Our target is a DUF1772 domain-containing protein from Actinomycetes.

Target sequence: MRNRLLLGLSLLSTGLLAGAFGYGAANLVPTFNAVPLDMRLEFHTELMKMNGITMQGAMAVSGLSTLALAALTRERTRSLVATAGLLTVTSFLITRFGNVPINGRIKQWAATTPPADHAKILHRWELFNDARTCTAIAAFAILIYVALYQAGKRAAEHHATHDSPVEGRGAYPGRPE

Starting antibody Fv, with the heavy chain (HC) and light chain (LC) each numbered sequentially: VH: QVQLLESGAELARPGASVKLSCKASGYTFTDYTMQWVRQRPGQGLEWIGAINLRRGKLRYSQKFKGKATLTADTSSSTASMQLSSLASEDSAVYYCARWADDDDYWGQGTSVTVSS VL: DIQMTQSPSSLSASLGGKVTITCKANQDVEGVIAWYQHKPGKGPRLLIYYADELASGISSRFSGSGSGRDYSFSISNLEPEDAATYYCLQMDDLLFTFGGGTKLEIK

The predicted pose of the binder on its target:
């Protein structure tokens, strides 16, 4: 029960995170590069106000639920869930040390003027955005695989208990128990 | 070479208005935001506001809303600030500035004196 | 508006010495702080931006540090030309605020 609730929470939060980052990479960034620079800077600055709260929340819930699930699972499932949790943590670290410092520069440029080399710095932000998106998507994919494996394992265990042709009450001789 | 040349000293009576100008040269005027700063005698620097020349977007410090009005004429590459309802506390040196990370340029300052 | 409290308001120091000036914000400004030098009859000059980055053409005798709400600016190996008033400037949330200034005198 607790593990299924944690997996559900981990899937939901990581899926929302991956979707939000994916939309940013696929749609928002190309749009930023198609509009006048000052429009991109102002919009990006306003977007940061809401993203700071919502995306930090999503990353926290995703990371904590996934790592908690890893602590409550064993063997291959633990390895997969731990890997997904580490990918989520990596996505947070890329954001904190890659995207956030450049966001501060973008905020200042919106109120002043971007320097001559702004395009290089904005491209670096986009590379960090691609990287954090990839790690979030990878984490989500692993969690989807874990969910499908657990559902398949349940179905197999259900068929084994209900499809058994054994009508007797005794254990089979020689079976290790 | 980037230059910001401000208009000459102003002497005004209380309640009057003055318009300060800042003529820019050496760069594409409409690509940069113009900032305005003042310094009262014996006081520190105060940020007044800014005008984004690409879109004409204005920002004002709360203290200067209603006091300062920022405009620009792109054909003459000139930014202007009108100060209204002048009082003795508006006597100061007023600077225009263009800030871009470490690429920082300031005008020479315009003195405004308000006296009866 | 973000308030900046700059300390001390004035300072005297000897040639070759070191001074440190502080600015405290009333909220986190995430390192978006600049330091300016202002001499009478001249426009202000940028020394440090983004809390700790040295502006082009500025001596490495100037340095900045800090995070969150608390920022420091230092001048080492003081020279006579360092006599000036120094200001911090925060650029958070598209509204800017200068610190009150620190007048440095060289004995």
């Amino acid at each position: 029960m607790r593990n299924r609730l944690l997996l559900g929470l981990s899937l939901l939060s990581t899926g929302l995170l991956a979707g939000a980052f994916g939309y940013g990479a696929a749609n928002l960034v190309p749009t930023f590069n198609a509009v006048p620079l000052d429009m991109r800077l102002e919009f990006h600055t306003e977007l940061m106000k809401m993203n700071g709260i919502t995306m930090q929340g999503a990353m926290a819930v995703s990371g904590l639920s996934t790592l908690a699930l890893a602590a409550l699972t064993r063997e291959r499932t633990r390895s997969l869930v731990a890997t997904a949790g580490l990918l989520t943590v990596t996505s947070f670290l890329i954001t904190r040390f890659g995207n956030v410092p450049i966001n501060g520069r973008i905020k200042q440029w919106a109120a002043t003027t971007p320097p001559a080399d702004h395009a290089k710095i904005l491209h670096r932000w986009e590379l960090f955005n691609d990287a954090r998106t990839c790690t979030a998507i990878a984490a989500f994919a692993i969690l989807i695989y874990v969910a499908l494996y657990q559902a398949g394992k349940r179905a197999a265990e259900h068929h084994a208990t209900h499809d058994s042709p054994v009508e007797g009450r005794g254990a089979y001789p020689g079976r290790p128990e | 070479q980037v230059q910001l040349l401000e208009s000459g000293a102003e002497l005004a009576r209380p309640g009057a208005s003055v318009k300060l100008s800042c003529k820019a040269s050496g760069y594409t005027f409409t690509d940069y935001t113009m900032q305005w700063v003042r310094q009262r005698p014996g006081q520190g620097l105060e940020w007044i506001g800014a005008i984004n020349l690409r879109r004409g977007k204005l920002r004002y410090s709360q203290k200067f809303k209603g006091k300062a009005t920022l405009t620009a004429d792109t054909s003459s590459s000139t930014a202007s600030m009108q100060l209204s309802s002048l009082a003795s506390e508006d006597s100061a040196v007023y600077y225009c500035a263009r800030w871009a990370d470490d690429d920082d340029y300031w005008g020479q300052g315009t003195s405004v004196t308000v006296s009866s | 508006d973000i308030q900046m409290t700059q300390s001390p308001s004035s300072l005297s120091a000897s040639l070759g010495g070191k001074v440190t000036i502080t600015c405290k914000a009333n909220q986190d400004v995430e390192g978006v702080i600049a330091w300016y030098q202002h001499k009478p009859g001249k426009g202000p000059r940028l020394l440090i931006y983004y809390a700790d980055e040295l502006a082009s053409g500025i001596s490495s005798r100037f340095s900045g540090s800090g995070s969150g709400r608390d920022y420091s600016f230092s001048i080492s190996n003081l020279e006579p030309e360092d006599a000036a008033t120094y200001y911090c400037l925060q650029m958070d949330d598209l509204l800017f605020t200068f610190g009150g200034g620190t007048k440095l005198e060289i004995k």

Every structure and outcome here comes from computational prediction of the binding interface, not from measurement.

## Mutant 1

With HC T33I + HC K57R, the predicted interaction is about as strong as that of the starting design, our first reference. In CDR-H1, HC Ile33 still rests against target Thr112 but, having no hydroxyl, loses the hydrogen bond to its backbone. In CDR-H2, HC Arg57 preserves the lysine's salt bridge to target Glu42, as we might expect when the charge is kept. The reference stays.

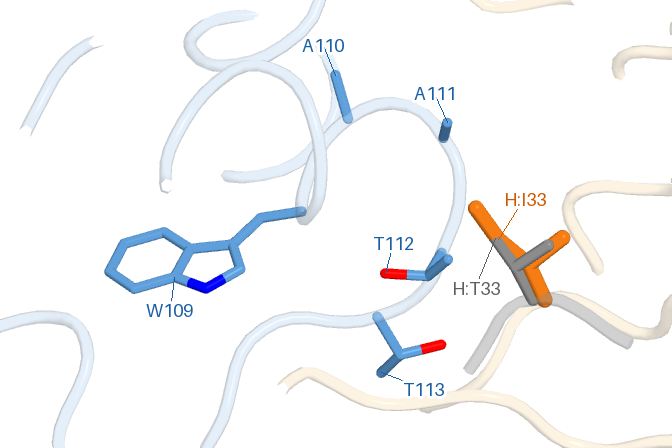
HC T33I beside target Trp109 to Thr113, with the old side chain in gray, the new one in orange and target residues in blue. Dashes in these pictures mark polar contacts in a single prediction; only those that persist from model to model count as bonds in the text.

## Mutant 2

For HC A50W + LC M91L, predicted affinity improves greatly over the reference. HC Ala50 in CDR-H2 has no stable contact, whereas tryptophan reaches target Ala111. In CDR-L3, LC Leu91 keeps methionine's contact with target Gln108 and also meets Ala111. Covering this small nonpolar residue from both chains may help, though we cannot divide the credit. Both edits enter the reference.

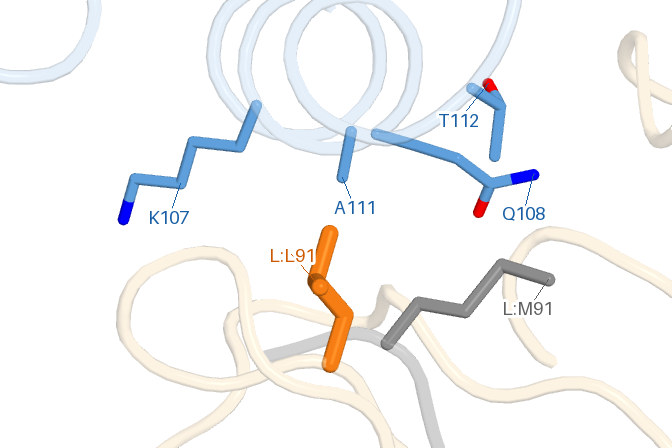
LC M91L with target Lys107, Gln108, Ala111 and Thr112.

## Mutant 3

We change the binder by HC W50A + LC D92Y, and modelled binding is severely impaired. HC Ala50 and LC Leu91 both let go of target Ala111, although HC Arg59 moves onto it, leaving its salt bridge with target Glu42. In CDR-L3, LC Asp92 has no lasting contact in the reference, while the tyrosine hydrogen-bonds to target Lys107 through its backbone. That apparently does not offset the losses, and we keep the reference.

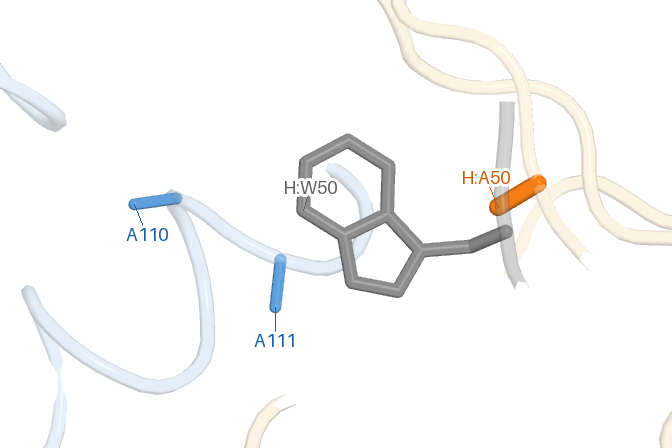
HC W50A next to target Ala110 and Ala111.

## Mutant 4

The interaction made by HC W50A + HC R55T + LC D92Y loses predicted strength against the reference. HC Ala50 again falls short of target Ala111, and LC Tyr92 leans on target Lys107. In CDR-H2, HC Arg55 touches target Asp38 and Met39; threonine keeps only the Asp38 contact, and neighboring HC Arg54 takes over the salt bridge there. HC Gln35 also loses its hydrogen bond to the target Ala111 backbone, which may contribute. Nothing carries forward.

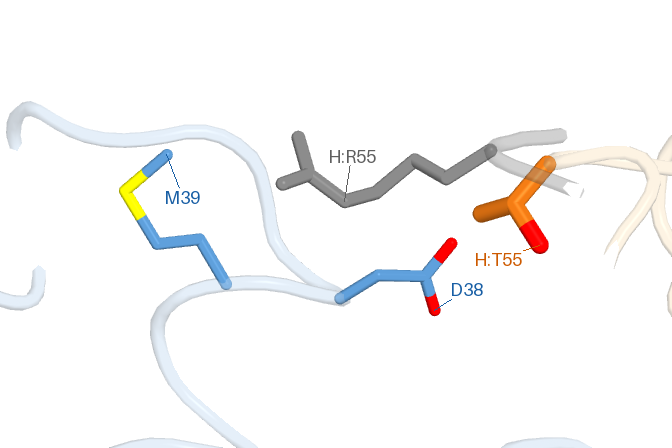
HC R55T near target Asp38 and Met39.

## Mutant 5

Predicted affinity for HC W50A + HC A100V + LC D92Y declines steeply from the reference. In CDR-H3, the larger HC Val100 extends alanine's contact with target Thr113 to Pro115, and LC Tyr92 now lies against and hydrogen-bonds to target Lys107. But HC Ala50 and LC Leu91 leave target Ala111, and HC Arg59 loses target Glu42. Extra contacts at the edited sites need not make a better interface overall. The reference holds.

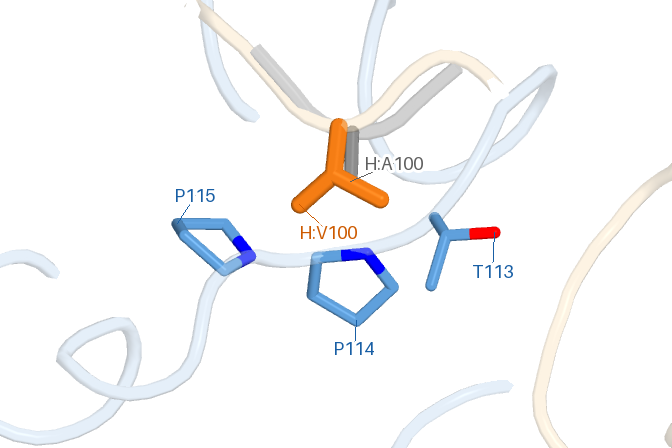
HC A100V alongside target Thr113, Pro114 and Pro115.

## Mutant 6

Next come HC D104S + LC D92Y, and what follows is a large impairment of computed binding. The mutant cannot be placed reliably on the target, so we have no new contacts to read. Neither HC Asp104 in CDR-H3 nor LC Asp92 touches the target consistently in the reference, so the old contacts do not explain this. We discard both edits.

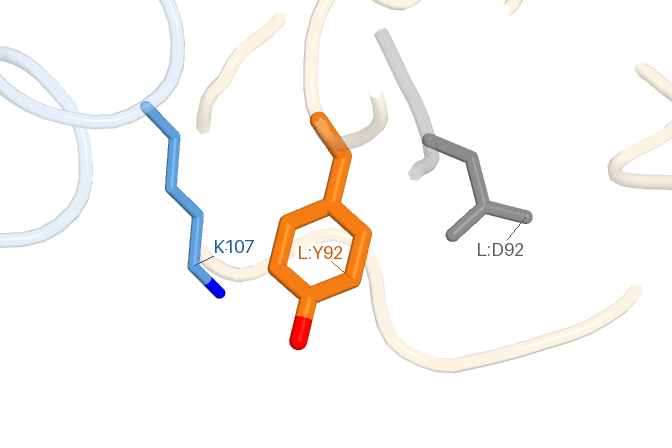
LC D92Y near target Lys107, with the mutant superimposed on the earlier design's pose.

## Mutant 7

With HC W50A + HC W99F, the predicted interaction is far weaker than the reference's. In CDR-H3, HC Phe99 retains tryptophan's contact with target Thr112 and its backbone pairing with Thr113. However, HC Ala50 gives up target Ala111, HC Ala100 leaves Thr113, and LC Tyr50 loses its hydrogen bond to target Trp109. Shrinking both tryptophans may loosen the fit around this helix end and loop. The reference is unchanged.

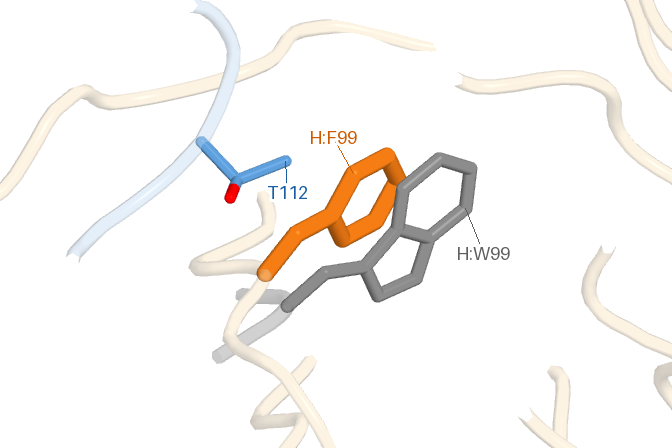
HC W99F at target Thr112.

## Mutant 8

For HC D101H + LC L91W, expected affinity declines from the reference. In CDR-H3, histidine gives up HC Asp101's hydrogen bond to target Trp109, bonds to Gln108 and Thr113 instead, and touches Pro114 as well as Pro115. LC Trp91 adds a hydrogen bond to the target Gln108 backbone but leaves Ala111. Meanwhile, HC Thr33 and HC Ala100 lose contacts with the target's Thr112–Thr113 loop, perhaps displaced by the bulkier rings. Neither edit is kept.

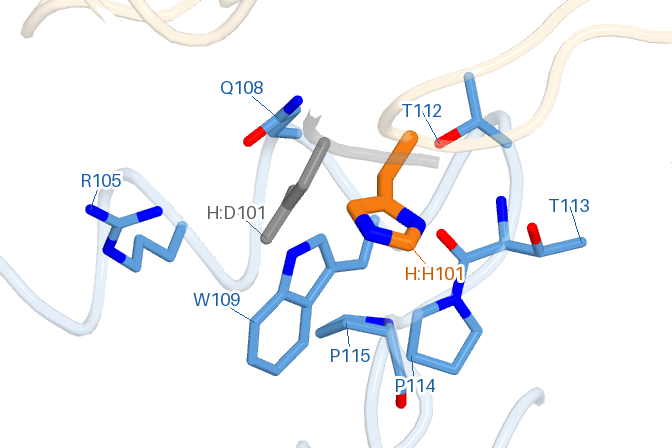
HC D101H among target Arg105, Gln108, Trp109 and Thr112 to Pro115.

## Mutant 9

We change the binder by HC W50A + HC W99L + LC L95P, and predicted binding is impaired. HC Leu99 keeps the contacts with target Thr112 and Thr113, so these do not require an aromatic ring. LC position 95, in CDR-L3, stays off the target as either leucine or proline. HC Ala50 and LC Leu91 lose target Ala111, and LC Glu30 loses its salt bridge to target Lys107, but we cannot single out a cause. The reference remains.

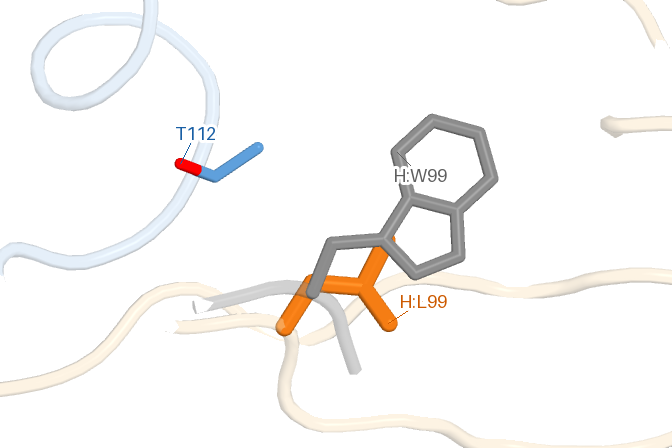
HC W99L against target Thr112.

## Mutant 10

The modelled interaction of LC Y50E + LC E53L + LC L91F loses a great deal of strength against the reference. In CDR-L2, LC Tyr50 covers target Arg105 and Gln108 and hydrogen-bonds to Trp109. Glutamate there reaches only Arg105, forming a salt bridge like the one LC Glu53 surrenders on becoming leucine. LC Phe91 adds a contact with target Lys107. Relocating the charge probably cannot replace the tyrosine's broad coverage of this helix. We stay with the reference.

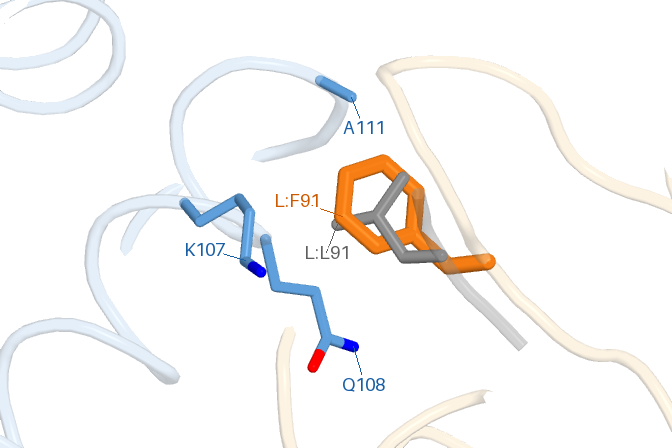
LC L91F facing target Lys107, Gln108 and Ala111.

## Mutant 11

Predicted affinity for HC Q35Y + LC L91I falls far below the reference. In CDR-H1, HC Gln35 hydrogen-bonds to the target Ala111 backbone, while tyrosine finds no steady partner. LC Ile91, branched closer to its backbone than leucine, only grazes target Gln108 and misses Ala111. HC Trp50 leaves Ala111 too, suggesting that these shapes fit the helix end poorly. Both edits are dropped.

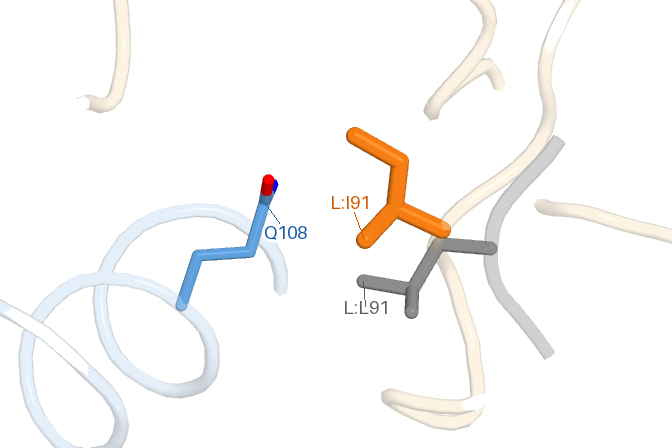
LC L91I near target Gln108, with the old binder superimposed on the new pose.

## Mutant 12

Now we introduce HC Y32W + HC A100L + LC E30R, and computed binding suffers heavily. No trustworthy pose emerges. In the reference, HC Tyr32 and HC Ala100 both sit against target Thr113, and LC Glu30 in CDR-L1 pairs with target Lys107. Crowding the loop and setting arginine opposite lysine are both plausible explanations, but remain guesses. The reference stands.

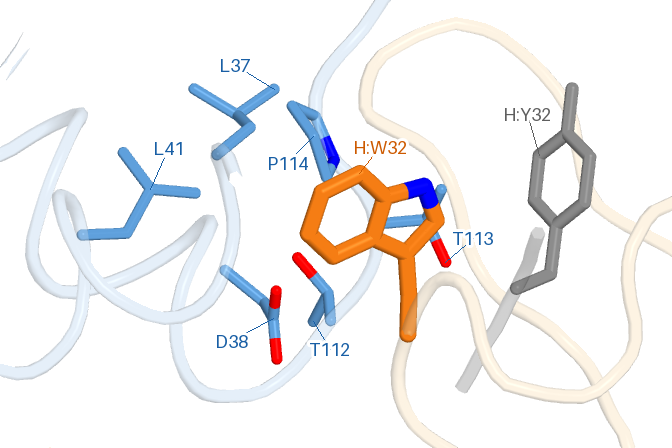
HC Y32W with target Leu37, Asp38, Leu41 and Thr112 to Pro114.

## Mutant 13

With HC W50A + HC R55T + LC L95P, the predicted interaction gains strength over the reference. HC Ala50 only brushes target Ala111, so the tryptophan is dispensable here. HC Thr55 gives up arginine's salt bridge but still touches target Asp38, which HC Asn52 now hydrogen-bonds and HC Arg54 pairs with by charge.

LC Pro95 makes no stable contact, though it may stiffen CDR-L3. Mutant 4 has the same HC edits and mutant 9 the same proline, so the benefit seems to depend on the combination. This becomes the reference.

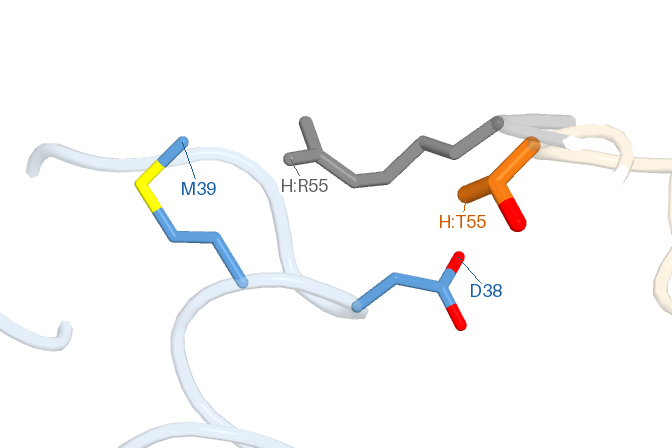
HC R55T beside target Asp38 and Met39.

## Mutant 14

For LC D92Y + LC D93F, predicted affinity improves on the reference. In this reference, LC Asp92 forms a salt bridge with target Lys107. Tyrosine gives that up, keeps the backbone hydrogen bond, and spreads across target Met48, Gly104 and Lys107, a surface that plausibly suits a flat ring. LC Phe93 skims Lys107 where aspartate had no steady contact, and LC Glu30 pairs with target Arg96.

LC Tyr92 does not reach Met48 or Gly104 in earlier mutants, so its value probably depends on its neighbors. Both edits join the reference.

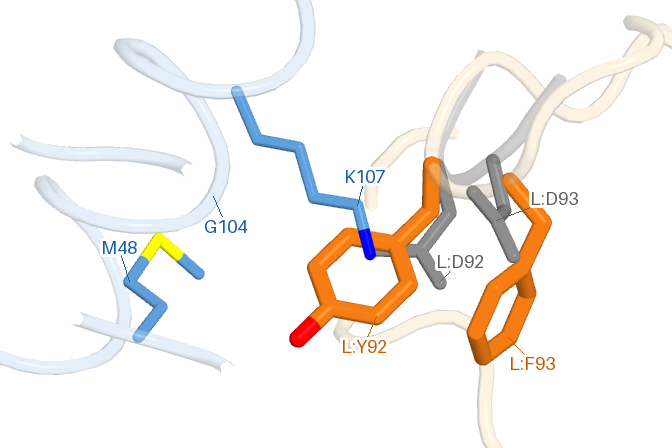
LC D92Y + LC D93F with target Met48, Gly104 and Lys107.

## Mutant 15

We change the binder by HC T55N + LC L91M, with no net effect on predicted binding. HC Asn55 touches target Asp38 more lightly than threonine, LC Met91 meets target Gln108 just as leucine does, and LC Tyr50 gains a hydrogen bond to Gln108. These modest swaps appear tolerated together, and the reference stays.

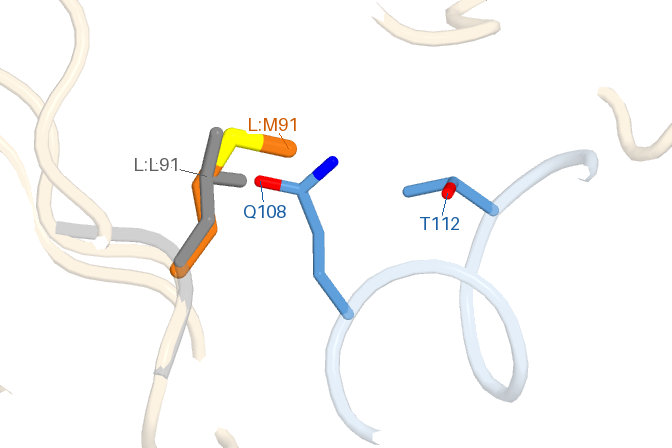
LC L91M near target Gln108 and Thr112.

## What this target wants

The best design is mutant 14, which differs from the start by HC R55T + LC M91L + LC D92Y + LC D93F + LC L95P. It has a confidently modelled interface and is predicted to bind far better than the start.

Final sequence: VH: QVQLLESGAELARPGASVKLSCKASGYTFTDYTMQWVRQRPGQGLEWIGAINLRTGKLRYSQKFKGKATLTADTSSSTASMQLSSLASEDSAVYYCARWADDDDYWGQGTSVTVSS VL: DIQMTQSPSSLSASLGGKVTITCKANQDVEGVIAWYQHKPGKGPRLLIYYADELASGISSRFSGSGSGRDYSFSISNLEPEDAATYYCLQLYFLPFTFGGGTKLEIK

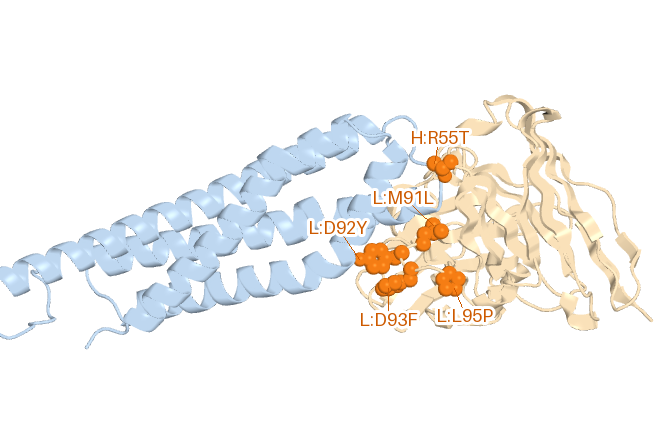
The whole final complex, with the target in pale blue, the binder in pale orange and side chains that differ from the start as orange spheres.

The predictions favor a close fit around the target's helix end and loop, from Gln108 to Pro115. HC Gln35 and HC Thr33 supply small polar groups for the target backbone, while HC Tyr32, HC Trp99, HC Ala100 and LC Phe96 provide packing. HC Asp101 and LC Tyr50 hydrogen-bond to target Trp109. LC position 91 suits leucine or methionine against target Gln108, and LC position 92 suits tyrosine across target Met48, Gly104 and Lys107, at least alongside LC Phe93 and LC Pro95.

Around that core, they favor complementary charges: HC Arg54 for target Asp38, HC Lys57 and HC Arg59 for target Glu42, LC Glu53 for target Arg105, and LC Glu30 for target Arg96. A small polar residue suffices at HC position 55.

They disfavor combinations that enlarge HC positions 32, 35, 100 or 101, shrink HC Trp99, strip LC Tyr50 of its ring, reverse the charge of LC Glu30, or put an aromatic residue or isoleucine at LC position 91. Because these edits are always tested with others, each is a caution rather than an isolated effect.